Designing a minibinder against hemerythrin

The target was hemerythrin: MTTEALKTMSRPSTLIEWTDELAVGIQEIDDQHRLLVSILNRLHTAMYEHQGKEVAENILGELIDYTKIHFAVEESLMRILGYPEADEHKQHHEELINEVKALQEKLRNGNRSISFELLHFLRMWLTKHIMNEDQLYAPFFLSKGAVATTDNKKSIVGRLWHSVFK

The starting binder was: SEIEEMLKDVLEAIIDDFKEVVGDDVDVKEVKKLMKYVIKKYDDDDDDEEDLIKLIVELVFFLPRFIFEKFQKKRKRKEEEKS

Modelled complex:
């Protein structure tokens, strides 16, 4: 069954529908959260369409890798800007990553496929992190001038990146 | 200059933060080269200290795109070798 045929048939709901309730209010952070959501939705689609165990495991690895990178962004900003709860937030990040890694290893050692129960755990994990923790730091970051540009063409770093890596 | 040395120290701490979370799977030497190049170009523009903090924040926001693209390229190369 082709991807186009699946789009025209009754398809499952998206695992996470992006809504403004998820917005932190800092565009670069919201863009990173959108990417995390899109990767998790791709994992959901791959499992529902039976694209194979290796495809789903690769997407889960991609999600874990990008989550680590995203957490490094948040933790660096918290340290640079002096966020009072930076250590506690970092500890919660470490606990979440360790829990997801442990589950990934159990699935691999048990020679089992990723289940829809795991997928819903990841959904709840991601949405709770955004709404309960990331939204809490946004007023502080904004008060310190962490205003993200809305246009890469206007960003000094974006223009320099283009000139160096054309 | 004294500002350039402070900036180098901050950027090394940022790189260390990324290595702590991501590990050594990403070659951060290319990231360090980019960061030094961008900082040198910014410093030549004679900007004040407040603009320097904004540049650092921009660099932190830009790093994930670079690192994630390298992860994606590594995964695609491995997939092609298996097929």

Every structure and outcome here reflects a computer model's view of the interface, and none was measured in a lab.

We began with D45G, at a binder loop residue that had no lasting contact with the target. Predicted engagement was comparable to that of the parent, our best design so far and at this point the starting one, so we kept the parent. The glycine made no contact either, which probably explained the indifference.

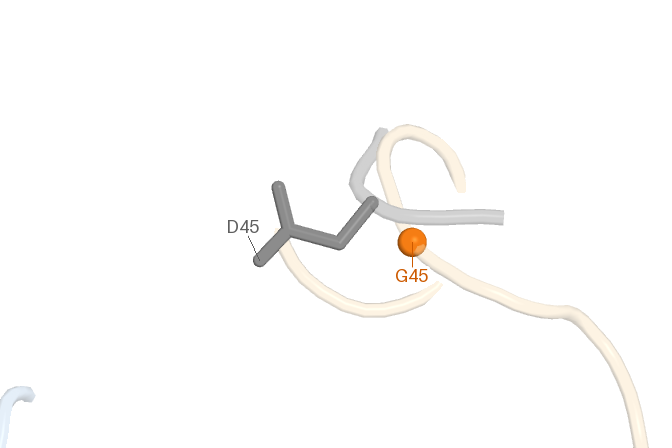
D45G, with the old binder overlaid on the new pose and no target residue near enough to draw; close-ups show old side chains in gray, new ones in orange and target residues in blue. Only one of the repeated predictions is pictured each time, with dashes for its possible hydrogen bonds; the text counts only contacts that most of the models share.

The next candidate combined E58K and Q72K in the binder's third helix. Glu58 had hydrogen-bonded to the target backbone at Ile156 and Val157, and Gln72 to the target's Glu62. Per the model, the pair probably left recognition intact, and the parent stayed. Lys58 rested against Ile156 and Lys72 found no partner, so those hydrogen bonds looked dispensable.

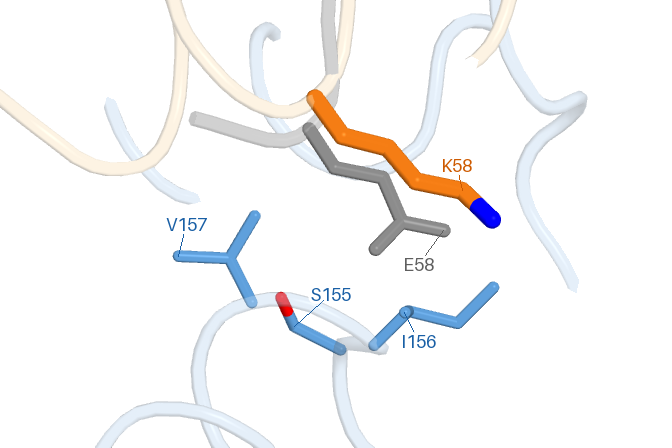
E58K beside target residues Ser155, Ile156 and Val157.

Then came I67D, also in the third helix, where the isoleucine had leaned on the target's Ile69. This seemed unfavorable to predicted binding, and we dropped it. The aspartate lost the contact, as did the binder's Phe71 one turn along. A charge was presumably a poor neighbor for that hydrophobic side chain.

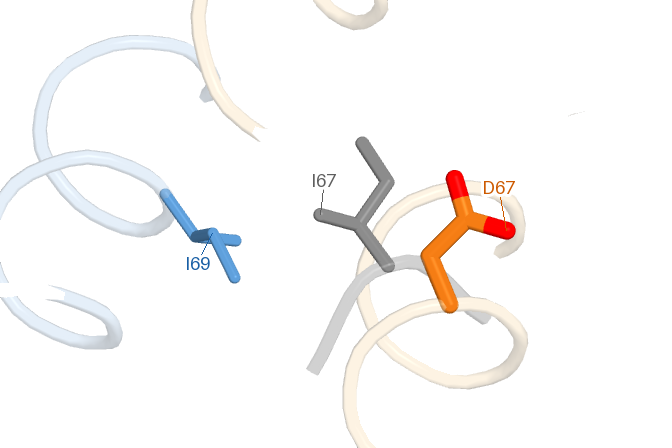
I67D beside the target's Ile69.

We paired K54R with F62Y. The binder's Lys54 had grazed the target's Gly145, while its Phe62 lay against Val157, Gly158 and Trp161. Computed affinity held at about the level of the parent, which remained in place. Arg54 engaged nothing, and Tyr62 kept Val157 and Gly158 but let go of Trp161, apparently at little cost.

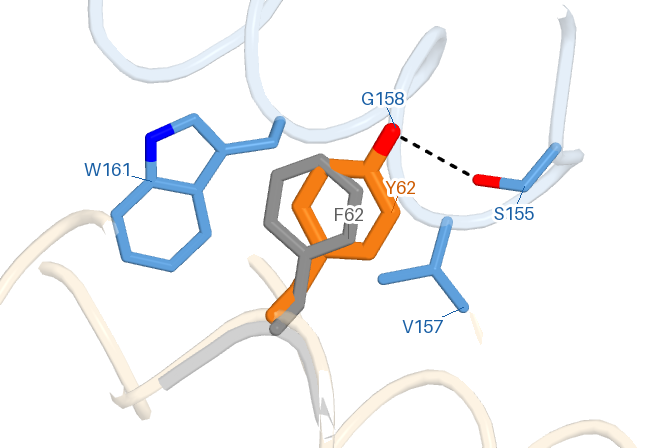
F62Y with target residues Ser155, Val157, Gly158 and Trp161.

K54H and Q72R revisited the binder residues that had brushed the target's Gly145 and bonded to its Glu62. This candidate was predicted to bind about as tightly as the parent and was set aside. His54 hydrogen-bonded to the Gly145 backbone, while Arg72 had no stable partner. The gain and loss may have cancelled, or both may have been minor.

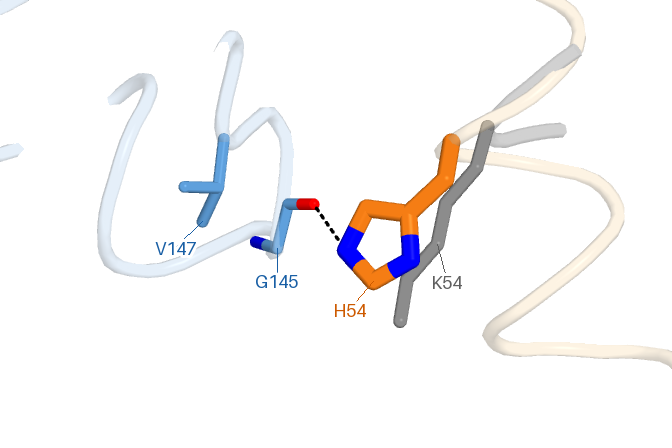
K54H near target residues Gly145 and Val147.

Next were V22A, R65Q and F66E. The binder's Val22 had touched the target's Ile69, its Arg65 had skimmed Asn152, and its Phe66 had sat on Trp161. The modelled effect was neutral, and we kept none of them. Ala22 and Gln65 fell out of contact, but Glu66 still lay along Trp161, suggesting that an aromatic ring was optional there.

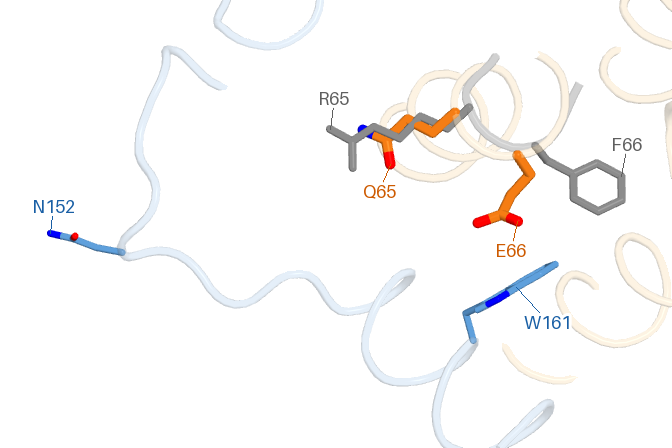
R65Q and F66E with target residues Asn152 and Trp161.

F62I replaced the binder ring that met the target's Val157, Gly158 and Trp161. Predicted engagement was comparable, so the parent stood. Isoleucine still reached Val157 and Trp161. Like the tyrosine before it, it seemed to supply enough nonpolar surface for this patch.

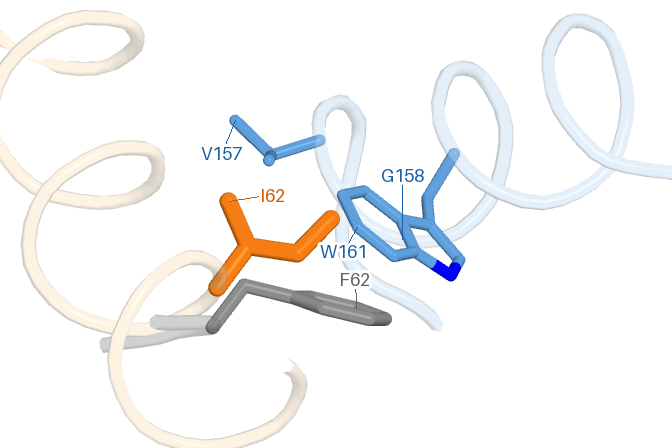
F62I with target residues Val157, Gly158 and Trp161.

Another candidate brought together F18Y, V57S and I67Y. Phe18, in the binder's first helix, had covered the target's Ala72 and Val73; Val57 had met Leu77 and Ala146, and Ile67 had met Ile69. Per the model, these mutations probably impaired recognition, and we discarded them. The complex could not be placed reliably, so there were no new contacts to read. Each mutation put a hydroxyl at a nonpolar contact, a plausible cost, but none could be blamed individually.

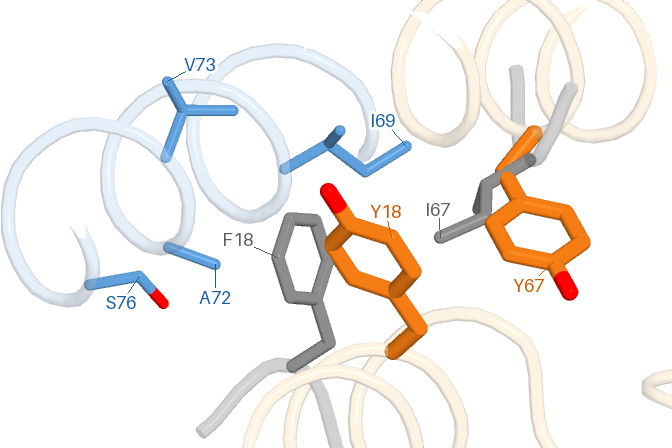
F18Y and I67Y, overlaid on the parent's pose, with target residues Ile69, Ala72, Val73 and Ser76.

We then tried V21R in the first helix, where the valine had touched only the target's Lys68. It appeared strongly favorable to predicted binding and became the new parent. The arginine kept Lys68, extended to Ala72 and Ile97, and formed salt bridges with the target's Glu75 and Glu94. Its long stem could lie across the surface and deliver a positive charge to acids beyond valine's reach, which likely explained the large gain.

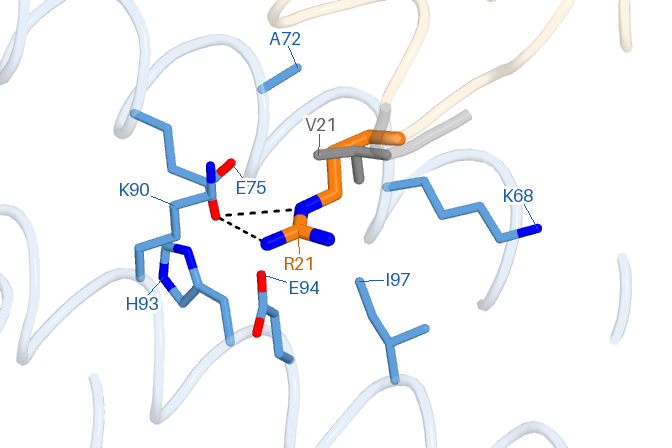
V21R among target residues Lys68, Ala72, Glu75, Glu94 and Ile97.

V10F changed a residue earlier in that helix, one with no regular target partner. Computed affinity fell below the parent's, and the candidate was rejected. The phenylalanine found no partner either, and the binder's Arg21 slipped off the target's Ile97. The contacts did little to explain the decline.

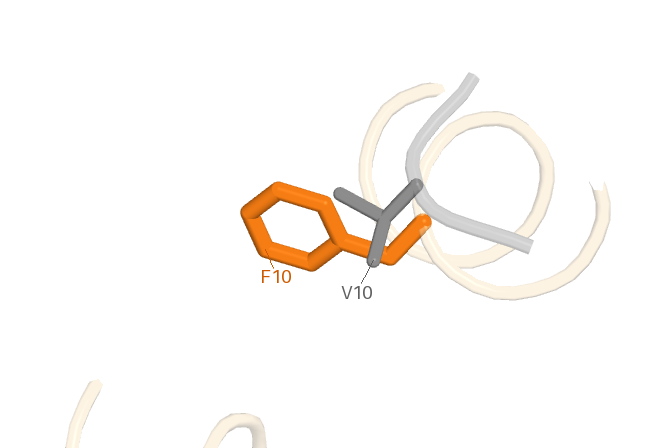
V10F, with no target residue near enough to draw.

Q72N shortened a binder glutamine that by now only brushed the target's Glu62. The candidate was expected to bind about as tightly as the parent, which we retained. Asparagine made no lasting contact, like lysine and arginine before it, so this position seemed to contribute little.

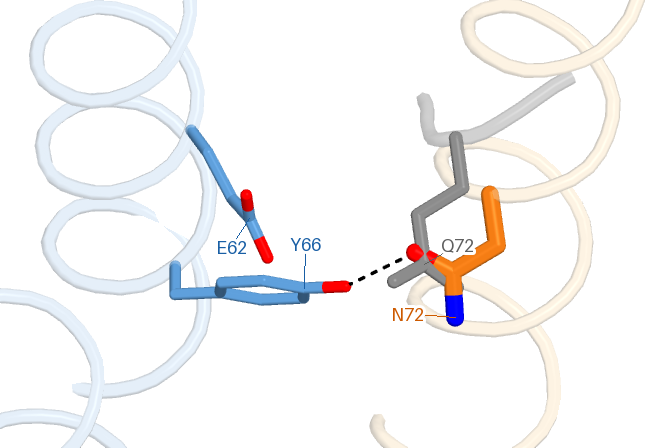
Q72N near target residues Glu62 and Tyr66.

V60Y, R75Y and E79T all fell in the third helix. The binder's Val60 had nestled against the target's Val73, Ser76 and Leu77, its Arg75 had touched Glu62 and formed a salt bridge with Asp65, and its Glu79 had been free. The predicted effect was severely detrimental, so the parent stayed. Tyr60 lost Val73 and reached Ile80, Tyr75 hydrogen-bonded to the target's Gly61 backbone and Asp65, and Thr79 grazed Asn58.

Meanwhile the binder's Glu20 lost its salt bridge to the target's Lys90, and Arg21 left Lys68 and came near the target's like-charged Arg79. Perhaps the bulk of Tyr60 displaced the first helix, although the mutations were never separated.

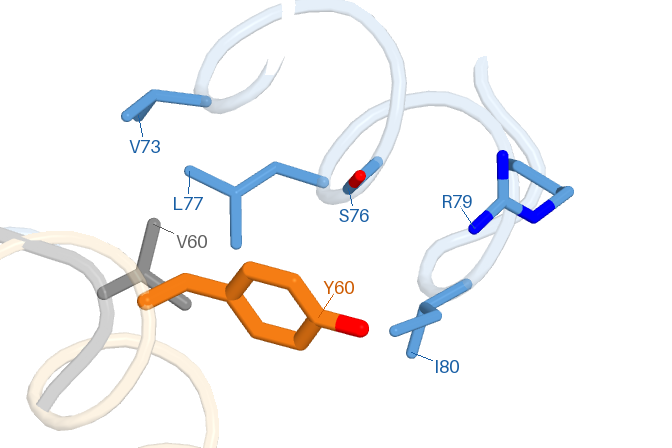
V60Y with target residues Val73, Ser76, Leu77, Arg79 and Ile80.

We moved to D25K, K54R and R65K. The binder's Asp25, in a loop, had been unengaged; Lys54 had skimmed the target's Gly145 and Val147; and Arg65 had paired with Glu28 and hydrogen-bonded to Asn152. Modelled engagement was comparable, leaving the parent unchanged. Lys25 bridged to the target's Asp65, Arg54 brushed Ala146, and Lys65 shifted to Trp161. Trading one salt bridge for another may have come out even.

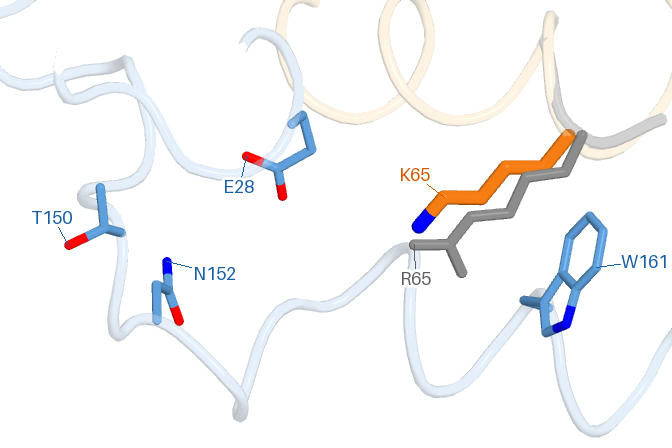
R65K with target residues Glu28, Thr150, Asn152 and Trp161.

Then we combined V10F, A13I and D17N along the first helix. The binder's Val10 had been out of contact, Ala13 had just reached the target's Arg79, and Asp17 had hydrogen-bonded to Ser76 and formed a salt bridge with Arg79. Per the model, the set probably enhanced recognition, and it became the parent.

Phe10 and Ile13 both settled on the target's Ile80, with Ile13 also against Arg79, while Asn17 kept the Ser76 bond without the salt bridge. The broader hydrophobic cover plausibly helped. Since V10F alone had been predicted to hurt, the gain needed at least one of its companions.

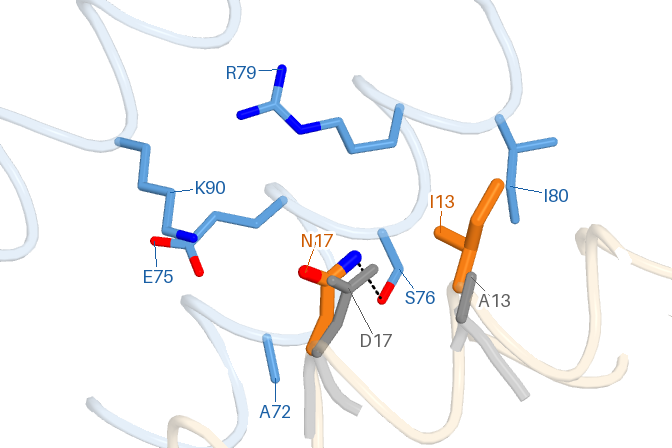
D17N and A13I with target residues Glu75, Ser76, Arg79 and Ile80.

F66L and R75K altered the binder's contact with the target's Trp161 and its salt bridge to Asp65. They seemed inconsequential for predicted binding and were not adopted. Leucine still lay on Trp161, while lysine only skimmed the target's Asn58, Glu62 and Asp65. That salt bridge was apparently not essential.

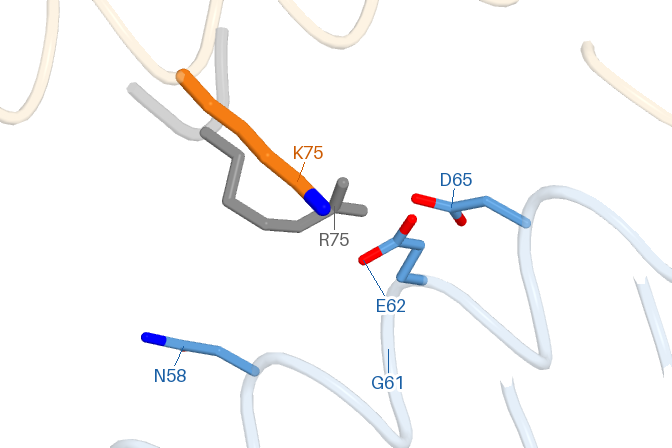
R75K near target residues Asn58, Gly61, Glu62 and Asp65.

P64A and F68H came next, in the middle of the third helix. Pro64 had pressed against the target's Ile69 and Val73, and Phe68 against Leu35, Glu62, Tyr66 and Ile69. Computed affinity improved, and this candidate took over as parent. Yet Ala64 only grazed Gln32, Ile69 and Val73, and His68 kept just Tyr66. Elsewhere, the binder's Ile53 reached the target's Leu81, and Arg65 regained its salt bridge to Glu28. Replacing a helix-bending proline may have let the helix seat better, but neither mutation was tested alone.

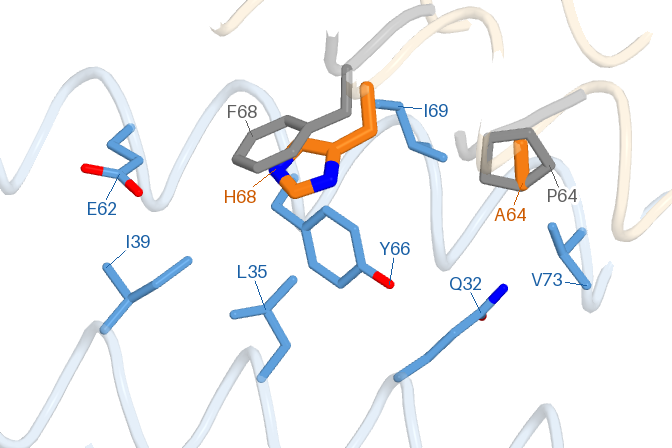
F68H and P64A with target residues Gln32, Leu35, Glu62, Tyr66, Ile69 and Val73.

We also tried D16E, K54R and V57I. The binder's Asp16 had lacked a partner, Lys54 had brushed the target's Gly145, and Val57 had rested on Ala146. The candidate was predicted to bind about as tightly as the parent, which we kept. Glu16 bridged to the target's Arg79, Arg54 stayed marginal, and Ile57 added Leu77, Leu81 and Gly145. Contacts lost between the binder's second helix and the target's Trp161, Val164 and Phe165 may have offset those gains.

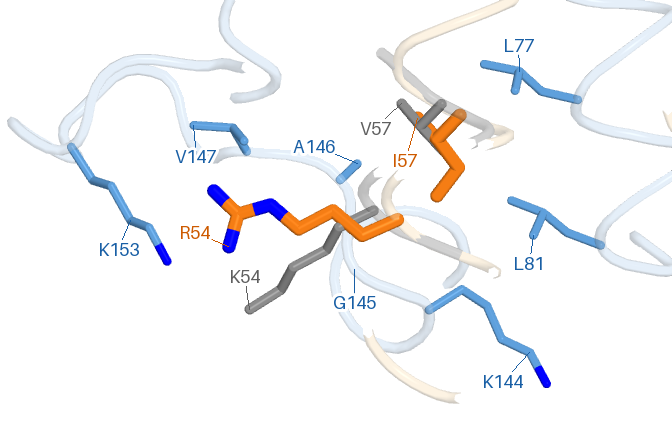
V57I and K54R with target residues Leu77, Leu81, Gly145, Ala146 and Val147.

The best design overall carried V10F, A13I, D17N, V21R, P64A and F68H. It was predicted to bind far better than the start, with a confidently modelled interface.

Its sequence was: SEIEEMLKDFLEIIIDNFKERVGDDVDVKEVKKLMKYVIKKYDDDDDDEEDLIKLIVELVFFLARFIHEKFQKKRKRKEEEKS

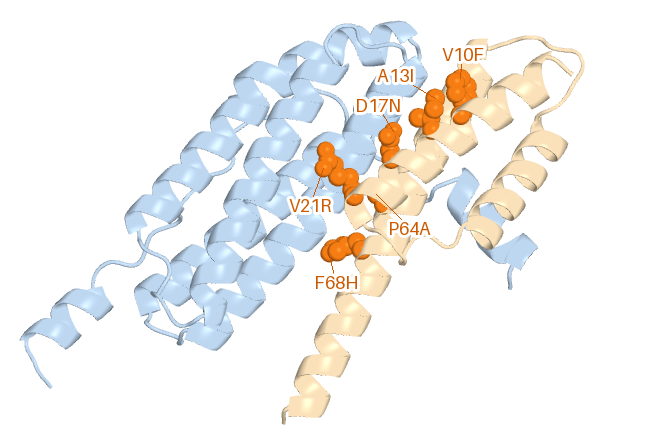
The whole final complex, with the target in pale blue, the binder in pale orange and side chains that differ from the start as orange spheres.

So what did this target want? Most clearly, the predictions favored a long, positive side chain at binder position 21, reaching the target's Glu75 and Glu94. They also favored, as a set, Phe10 and Ile13 over the target's Ile80 with a hydrogen-bonding Asn17 at Ser76, and, as a pair, Ala64 with His68.

The modelled core was hydrophobic, with the binder's Phe18, Val60, Phe61 and Ile67 covering the target's Ile69, Ala72, Val73 and Leu77. The binder's second helix and its positions 62 and 66 lay against the target's stretch from Val157 to Phe165. Those two positions accepted varied side chains, as did 54 and 72 at the margins.

The predictions argued against aspartate at binder position 67 and against phenylalanine at 10 on its own. With less certainty, because the mutations came in groups, they discouraged hydroxyl-bearing replacements at 18, 57 and 67 and a bulky ring at 60. They favored preserving the nonpolar core and reaching the acids beside it, while extra contacts alone were no guarantee of a gain.